Sequence changes in a minibinder directed at 2-hydroxy-3-oxopropionate reductase

The target was 2-hydroxy-3-oxopropionate reductase from Actinomycetes, possibly a single domain of the enzyme. The site was a mostly helical surface with adjoining loops. All structures and binding effects described here were predicted by computation and are not experimental observations.

Target sequence: MAEVRPFVAPMCRETFLCGQVPGALLMKLAVNLFLITTVTGLSESFHFAERQGLDTKLFLDVLDAGPMASGVSRMKAPKLLARDFGVQAAALDVLMNNRLVADAARSSGVASPLLDVCHSLFTDTVALGHGGEDMIAVLRAIEACTEALGAAG

Starting binder sequence: SSRRVRRRQDRVLAKLPPRQRRRLRYMLRNVRNAMEDDPDDEVDEVVDEVLDIIEDNDDFEEIVEKAFDKIEEKLSDEQMEKFEFYMMFAPP

Folding the sequences together gives this model.
């Protein structure tokens, strides 16, 4: 992390400051695509583990002990385990950024199938009234999907 | 107290155009997130210093540059990494 920070820090400041510089904005959108899909994937895998009756703390410990561990998973896993939806990155802001990435993809003829699913889930998260919660509130939309399967059967 | 700082934050940010207000509110939220394990008075001190920068400058670019410099000065390397990570999700 320390070796990468000198390159990330100037980019972070520039994208926040300008937001409109095409190259800097595209880089932010690309990073956001990965962050959105990664957190959604973590939340979905947590949900799967929970609904299968696994020890969710152990599941997250297994992830943290292996090559899948990341700064993102370490920040979000404790919140999932505790059901702590206290805002770090609001679901509504993530939805807005998700839309910007999707729009850029459409404008340039680039496919974004994982992001498109995430967009639907974050739309649902906000529609359920959780736009002011942290982005891990996408878990609530995933839970709603599971409940809908039960109701249909 | 943290209540005083929150009221100050609301007052200072209310004077800004809506887009600048949203973005700087997000920045301050991320300072608090990065410092979540620190005592409230230490967090409040950093927030007050950023609010000073916002009040003392009229130019958004200058505010952002000075605020980032101040935050980097006050946060540990680990805290700054966390702060920068969340800033990538800043509202448009």
């Amino acid at each position: 992390m320390a070796e990468v920070r000198p390159f990330v820090a100037p980019m972070c400041r520039e994208t926040f400051l300008c937001g409109q510089v095409p190259g800097a904005l595209l880089m932010k959108l690309a990073v956001n695509l990965f962050l959105i899909t990664t957190v959604t994937g973590l939340s979905e895998s947590f949900h799967f583990a929970e609904r299968q009756g696994l020890d969710t703390k152990l599941f997250l410990d297994v992830l943290d002990a292996g090559p899948m561990a990341s700064g993102v998973s370490r920040m979000k896993a404790p919140k999932l385990l505790a059901r702590d939806f206290g805002v770090q990155a609001a679901a509504l802001d993530v939805l807005m950024n998700n839309r910007l990435v999707a729009d850029a993809a459409r404008s340039s003829g680039v496919a974004s199938p994982l992001l498109d699913v995430c967009h639907s889930l974050f739309t649902d998260t906000v529609a359920l009234g959780h736009g002011g919660e942290d982005m891990i509130a996408v878990l609530r939309a995933i839970e709603a999907c599971t409940e809908a399967l039960g109701a249909a059967g | 107290s943290s209540r005083r700082v929150r009221r100050r934050q609301d007052r200072v940010l209310a004077k800004l155009p809506p887009r600048q207000r949203r973005r700087l509110r997000y920045m301050l939220r991320n300072v608090r997130n990065a410092m979540e394990d620190d005592p409230d008075d230490e967090v409040d001190e950093v927030v007050d210093e950023v609010l000073d920068i916002i009040e003392d400058n009229d130019d958004f670019e200058e505010i952002v540059e000075k605020a980032f410099d101040k935050i980097e000065e006050k946060l540990s390397d680990e805290q700054m990494e966390k702060f920068e990570f969340y800033m990538m999700f800043a509202p448009p």

The 92-residue starting binder could not be placed reliably on the target. Each variant was compared with the parent sequence, meaning the best design up to that point. Changes always refer to binder residues.

1. Predicted affinity for the E72A+E81D+F85Y+P92V variant went down. The changes removed a charge from helix 4, shortened an acid and added a hydroxyl in helix 5, and replaced the terminal proline. Neither binder had a dependable position on the target, so contacts could not explain the decline. The parent sequence was kept.

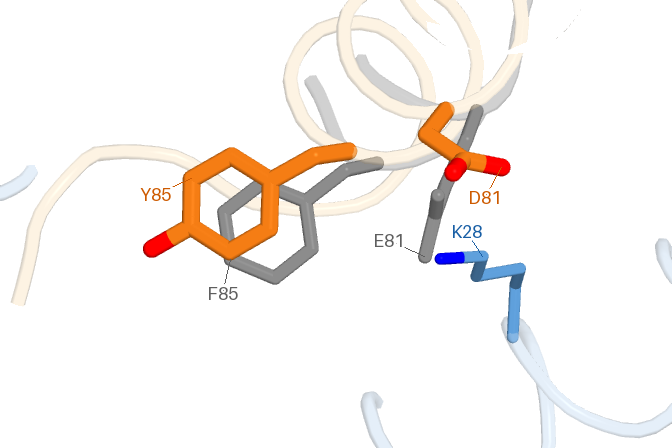
F85Y and E81D near target K28, with the old binder overlaid on the new pose; old side chains are gray, new ones orange and target residues blue. In every panel, a dashed line is a polar contact in that particular model; some don't hold up in repeat predictions, and the text doesn't count them.

2. For A14S+R23F+M27L, the computed verdict was roughly neutral for binding. Helix 1 gained a small polar group, while helix 2 traded a positive charge for an aromatic ring and methionine for leucine. The binding mode remained undefined, and the changes were not adopted.

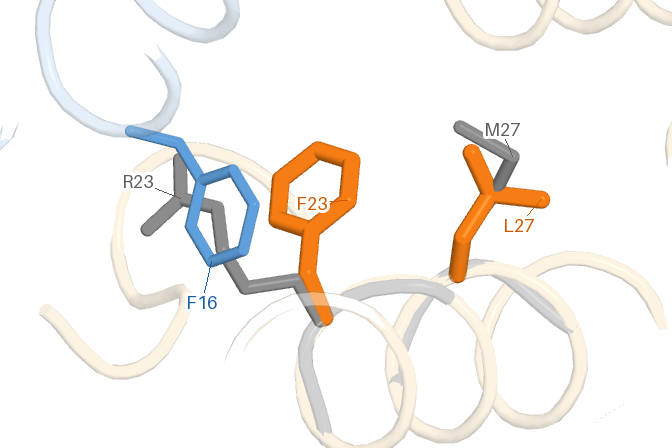
R23F and M27L with target F16, the old binder superposed on the new pose.

3. According to the structural model, M27F+V64F+M87V+P91R decreased binding. Bulky rings entered helices 2 and 4, a β-branched valine entered helix 5, and the terminal loop gained a charge. No reliable interface emerged to show which mattered, and the variant was dropped.

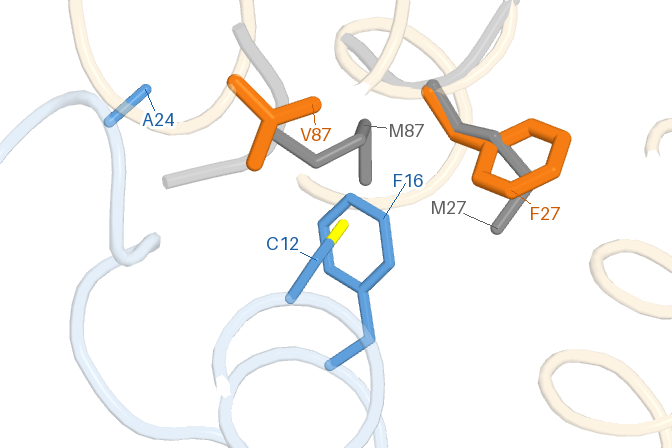
M87V and M27F with target C12, F16 and A24, the old binder superposed on the new pose.

4. R29K+D69E+Y86K was predicted to disfavor binding. The changes in helices 2 and 4 conserved charge, whereas Y86K replaced an aromatic ring in helix 5 with a flexible cation. This was the most drastic change chemically, but it was not isolated and the pose stayed uncertain. None was retained.

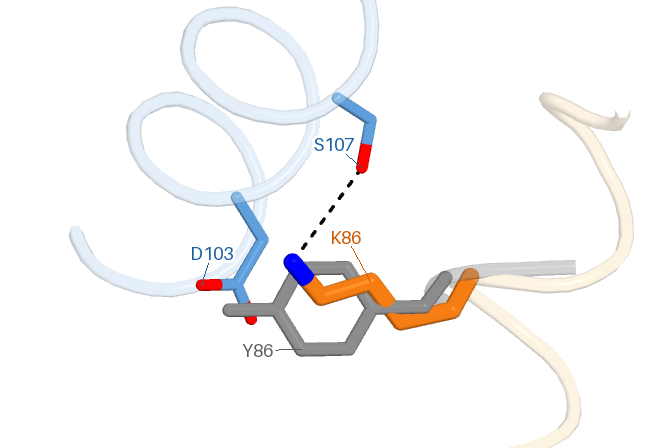
Y86K with target D103 and S107, the old binder superposed on the new pose.

5. Computationally, the binder carrying N30L+F68Y+F85E bound less well than the parent sequence. Helix 2 lost a hydrogen-bonding amide, helix 4 gained a hydroxyl, and an acid replaced a nonpolar ring in helix 5. Placement was too uncertain to assign a cause, and the variant was discarded.

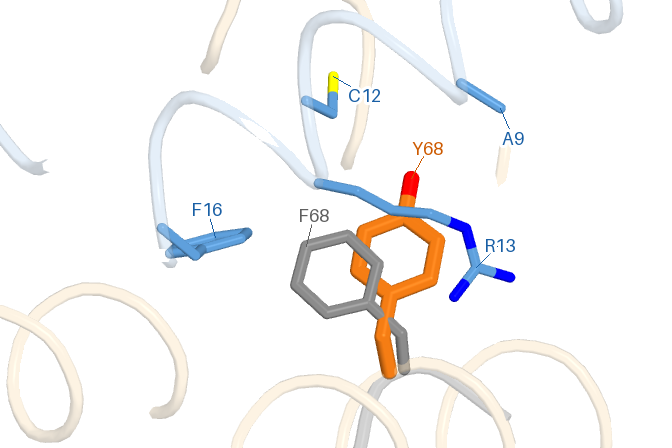
F68Y with target A9, C12, R13 and F16, the old binder superposed on the new pose.

6. Carrying R29M+I71L+F89L, the binder was expected to be weaker than the parent sequence. It lost a charge in helix 2, exchanged isomeric side chains in helix 4 and lost a ring at the end of helix 5. There were no trustworthy contacts to compare, and the parent sequence stood.

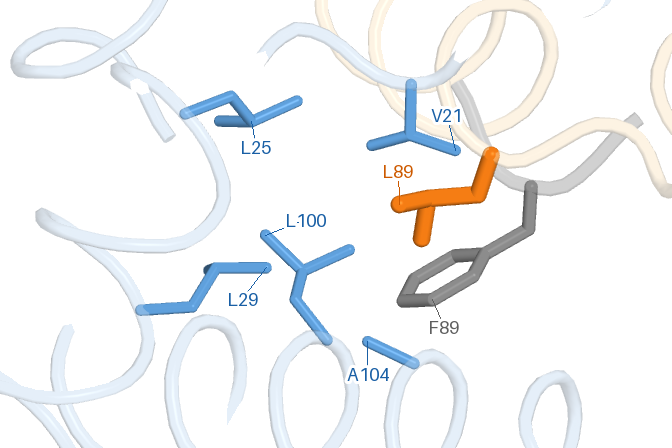
F89L with target V21, L25, L29, L100 and A104, the old binder superposed on the new pose.

7. Predicted affinity for the R29N+E81S+K82L variant fell. Charged residues in helices 2 and 5 became neutral, removing potential salt-bridge partners. Whether that caused the decline could not be judged without a settled pose. The changes were set aside.

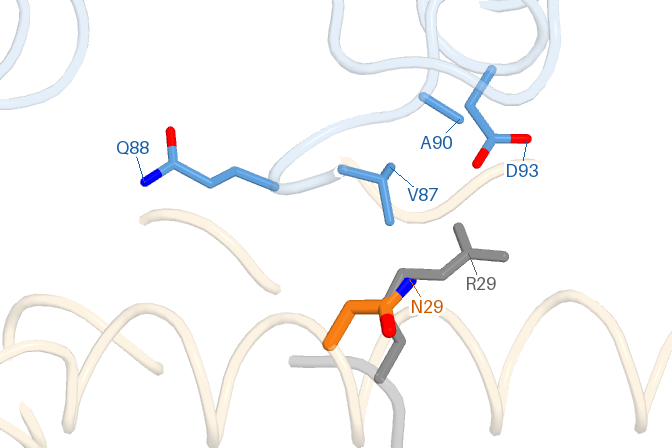
R29N with target V87, Q88, A90 and D93.

8. For N33S+E65S+M80E+P91K, the computed verdict was destabilizing for binding. Serines shortened side chains in helices 2 and 4, and charges replaced a methionine in helix 5 and a loop proline. The interface remained unresolved, and the variant was not kept.

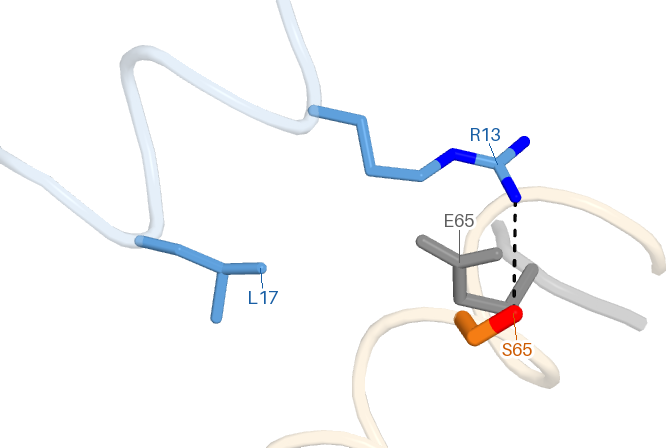
E65S with target R13 and L17.

9. According to the structural model, R23I+F89E+P92L reduced binding. Branched nonpolar residues entered helix 2 and the terminus, and an acid replaced the ring ending helix 5. Burying a carboxylate is generally costly, but no dependable pose showed whether that happened here. The parent sequence was retained.

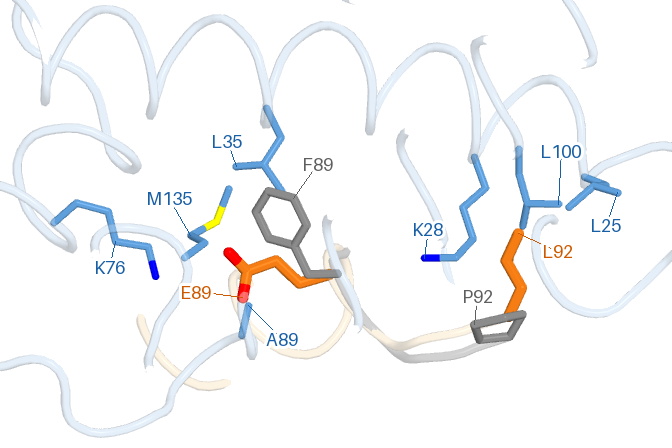
F89E and P92L with target L25, K28, L35, K76, A89, L100 and M135.

10. F60H+E61Y+D69E+F85V was predicted to disfavor binding. Helix 4 received a more polar ring, a tyrosine in place of an acid, and a longer acid, while helix 5 lost aromatic bulk. The uncertain placement offered no explanation, and nothing was carried forward.

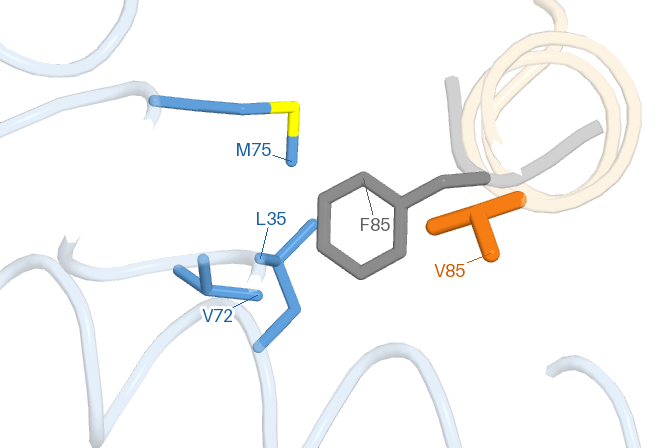
F85V with target L35, V72 and M75.

11. Computationally, the binder carrying R29M+K82E+F89L bound comparably to the parent sequence. It differed from variant 6 in having a charge reversal in helix 5 instead of I71L. It too lacked a defined binding mode, so its better showing was unexplained. It was not adopted.

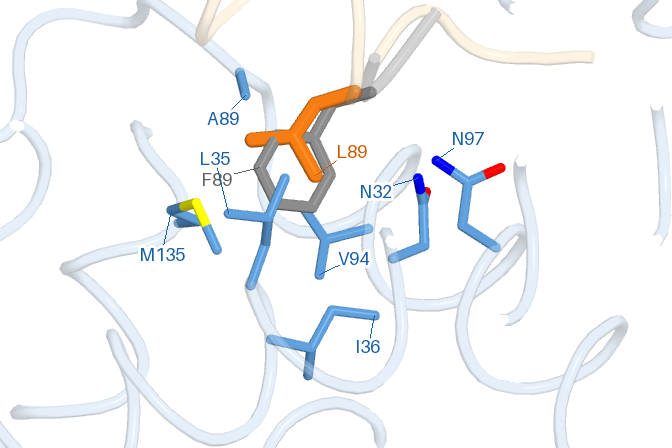
F89L with target N32, L35, I36, A89, V94, N97 and M135.

12. Carrying I71L+K82E+Y86W+A90I, the binder was expected to be stronger than the parent sequence. A defined interface appeared. In helix 5, binder W86 lay against target L35, M75, K76 and A89, and binder E82 touched target M75. In the terminal loop, binder I90 met target F16 and made a backbone hydrogen bond to target K28. Binder L71, in helix 4, made no persistent contact with the target.

A broad indole and a larger aliphatic side chain plausibly suited this largely nonpolar surface. I71L and K82E had each appeared earlier without a gain, which pointed toward Y86W and A90I, although neither was isolated. This variant became the parent sequence.

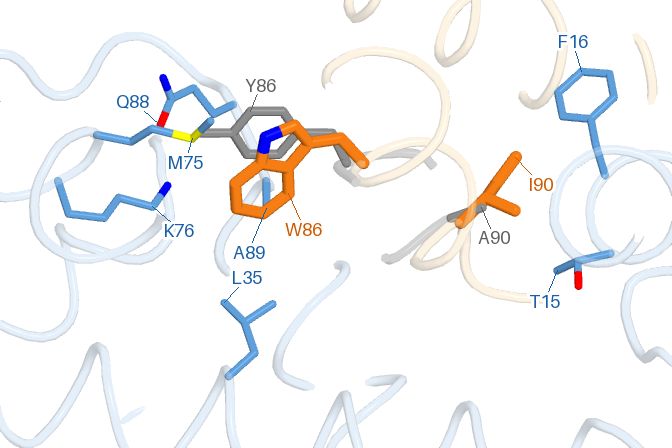
Y86W and A90I with target T15, F16, L35, M75, K76, Q88 and A89.

13. Predicted affinity for the Y26F+F60L+P92L variant dropped sharply. In the parent sequence, binder Y26 in helix 2 had grazed target D93, binder F60 in helix 4 had rested on target F16, and the terminal P92 had contacted target L100. The variant could no longer be placed reliably. Shrinking the ring at position 60 or loosening the terminus might have unsettled this particular interface, but the effects were not separable. The variant was discarded.

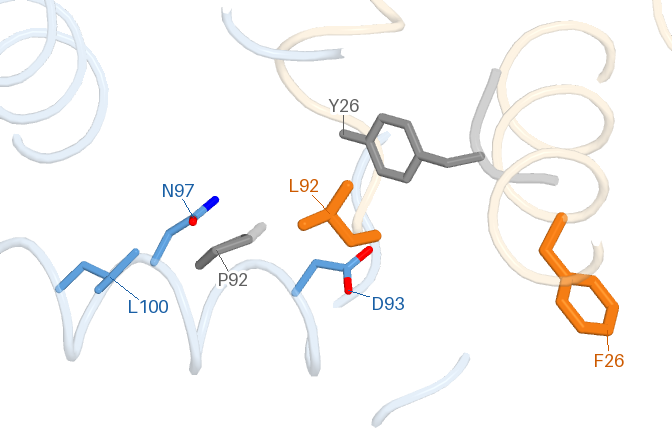
P92L and Y26F with target D93, N97 and L100, the variant overlaid on the earlier design's pose.

14. For Y26F+N30Q+N33A, the computed verdict was strongly stabilizing for binding. All three changes lay in helix 2, facing a target loop. Without its hydroxyl, binder F26 settled against target A89 instead of grazing target D93. Binder N30 had only brushed target Q88, whereas Q30 hydrogen-bonded to both its backbone and its side chain, presumably because the extra methylene extended the amide's reach. Binder A33 gave up the hydrogen bond from N33 to the backbone of target V87 and kept only a marginal contact with target Q88.

Elsewhere, binder R22 gained contact with target M96 and binder M88 with target V31, while binder W86 shifted from target A89 to Q88. Binder F60 left target F16, and binder E65 lost its salt bridge with target R13. Since Y26F had also been in variant 13, the gain was best attributed to the combination. All three changes were carried forward.

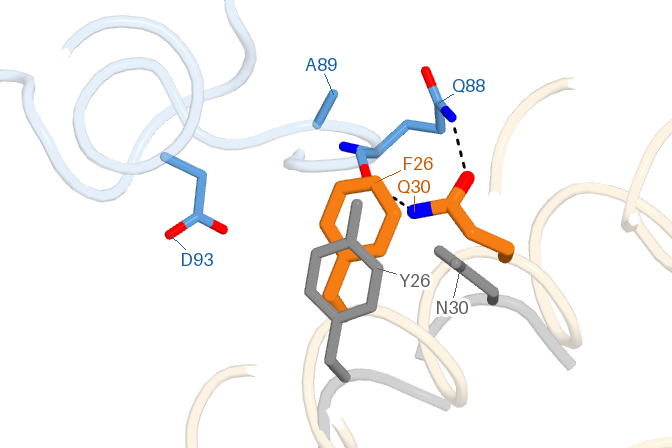
Y26F and N30Q with target Q88, A89 and D93.

15. According to the structural model, R23I+F60L+P92L increased binding. Position 23, in helix 2, made no lasting target contact before or after. Binder F60 had been out of contact, but L60 reached target C12. At the terminus, binder P92 had touched target M96 and N97, whereas L92 nestled against target M11, K28 and L100, a setting suited to an aliphatic side chain. Along helix 4, binder E61 gained contacts with target A9 and R13, and binder E65 formed a salt bridge with target R5.

F60L and P92L had both been part of the large predicted loss in variant 13. Their effect probably depended on context, since F60 now had no contact with target F16 to lose and helix 2 had been remodelled. This variant became the parent sequence.

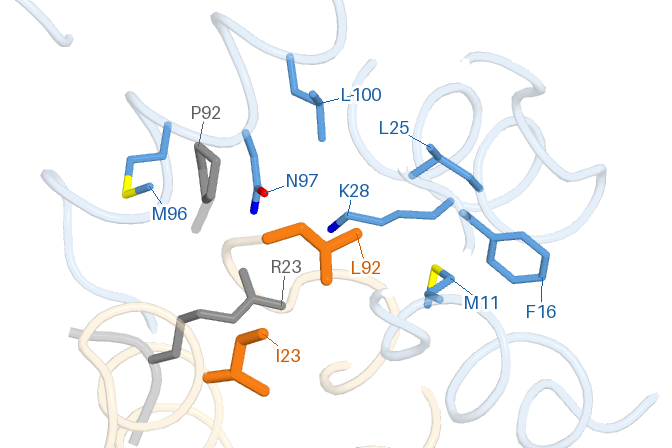
P92L and R23I with target M11, F16, L25, K28, M96, N97 and L100.

16. R19V+E61P+E82D+F89L was predicted to disfavor binding heavily. Binder V19, in helix 2, lost the salt bridge from R19 to target E14. Binder P61, in helix 4, lost the salt bridge to target R13 and the contact with target A9, and the shorter binder D82 no longer reached target M75. Binder F89 had filled a pocket lined by target N32, L35, I36, A89, V94, N97 and M135. L89 kept only the contacts with N32 and L35 and the backbone hydrogen bond to N97.

Binder L92 gained target T15, but binder L60 left target C12 and binder E65 released target R5, suggesting that helix 4 had shifted. Lost charge pairing and an underfilled pocket probably both contributed. F89L had been tolerated in variant 11, but before any interface was defined. The parent sequence was kept.

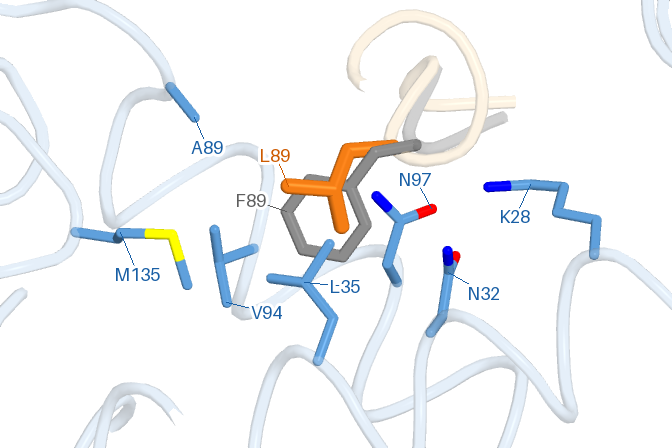
F89L with target K28, N32, L35, A89, V94, N97 and M135.

17. Computationally, the binder carrying R22P+Q30M+L92Y bound far less well than the parent sequence. No reliable pose remained. Binder R22 had lain against target M96, and proline there could have distorted helix 2. Methionine could not reproduce the hydrogen bonds from binder Q30 to target Q88, and tyrosine may have been too bulky for the space binder L92 occupied among target M11, K28 and L100. These possibilities were not tested separately, and the variant was dropped.

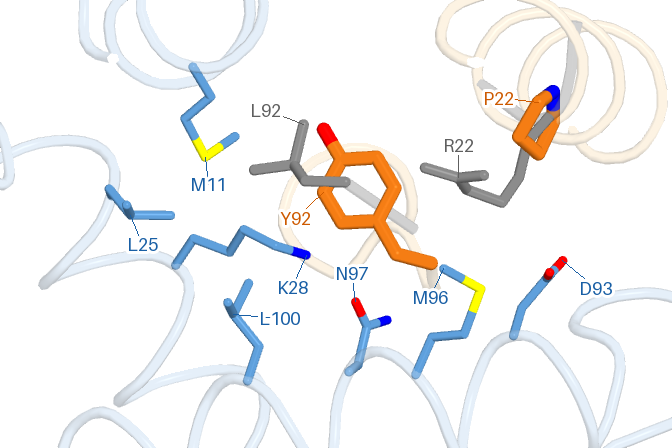
L92Y and R22P with target M11, L25, K28, D93, M96, N97 and L100, the variant overlaid on the earlier design's pose.

The best design overall was variant 15, carrying R23I+Y26F+N30Q+N33A+F60L+I71L+K82E+Y86W+A90I+P92L relative to the start. Its interface was modelled with confidence, and its predicted binding was far better than that of the starting binder.

Final binder sequence: SSRRVRRRQDRVLAKLPPRQRRILRFMLRQVRAAMEDDPDDEVDEVVDEVLDIIEDNDDLEEIVEKAFDKLEEKLSDEQMEEFEFWMMFIPL

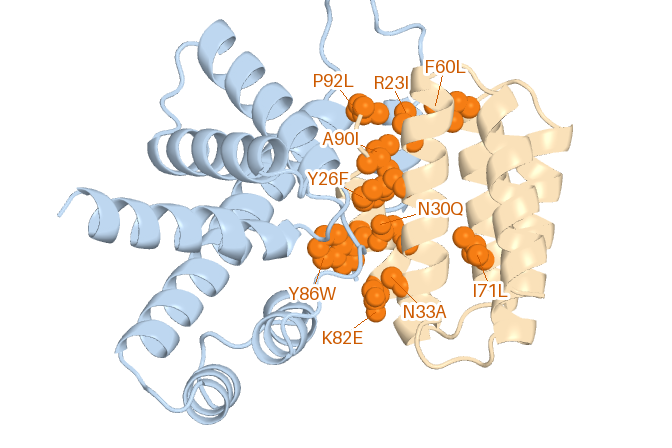
The whole final complex, with the target in pale blue, the binder in pale orange and side chains that differ from the start as orange spheres.

The predictions favored a nonpolar center supplied by binder helix 5 and the terminal loop. Large aromatics suited position 86, against target L35, M75 and K76, and position 89, in the pocket around target I36, V94 and M135. Binder F85 and M88 covered target V31, and leucine at position 92 fitted beside target M11 and L100. Backbone hydrogen bonds from binder positions 88 to 90 engaged target K28, N32 and N97.

On one flank, the predictions favored phenylalanine at binder position 26 against target A89, glutamine at 30 for target Q88, and arginines at 19 and 29 opposite target E14 and D93. On the other, helix 4 offered acids, with binder E61 pairing with target R13 and binder E65, D69 and E72 with target R5, alongside nonpolar L60, V64 and F68 against target C12 and V8. The predictions argued against prolines in the contacting helices, removal of these charge pairs or the Q30 amide, a smaller residue at 89 and a bulky ring at 92, although each was tested only alongside other changes.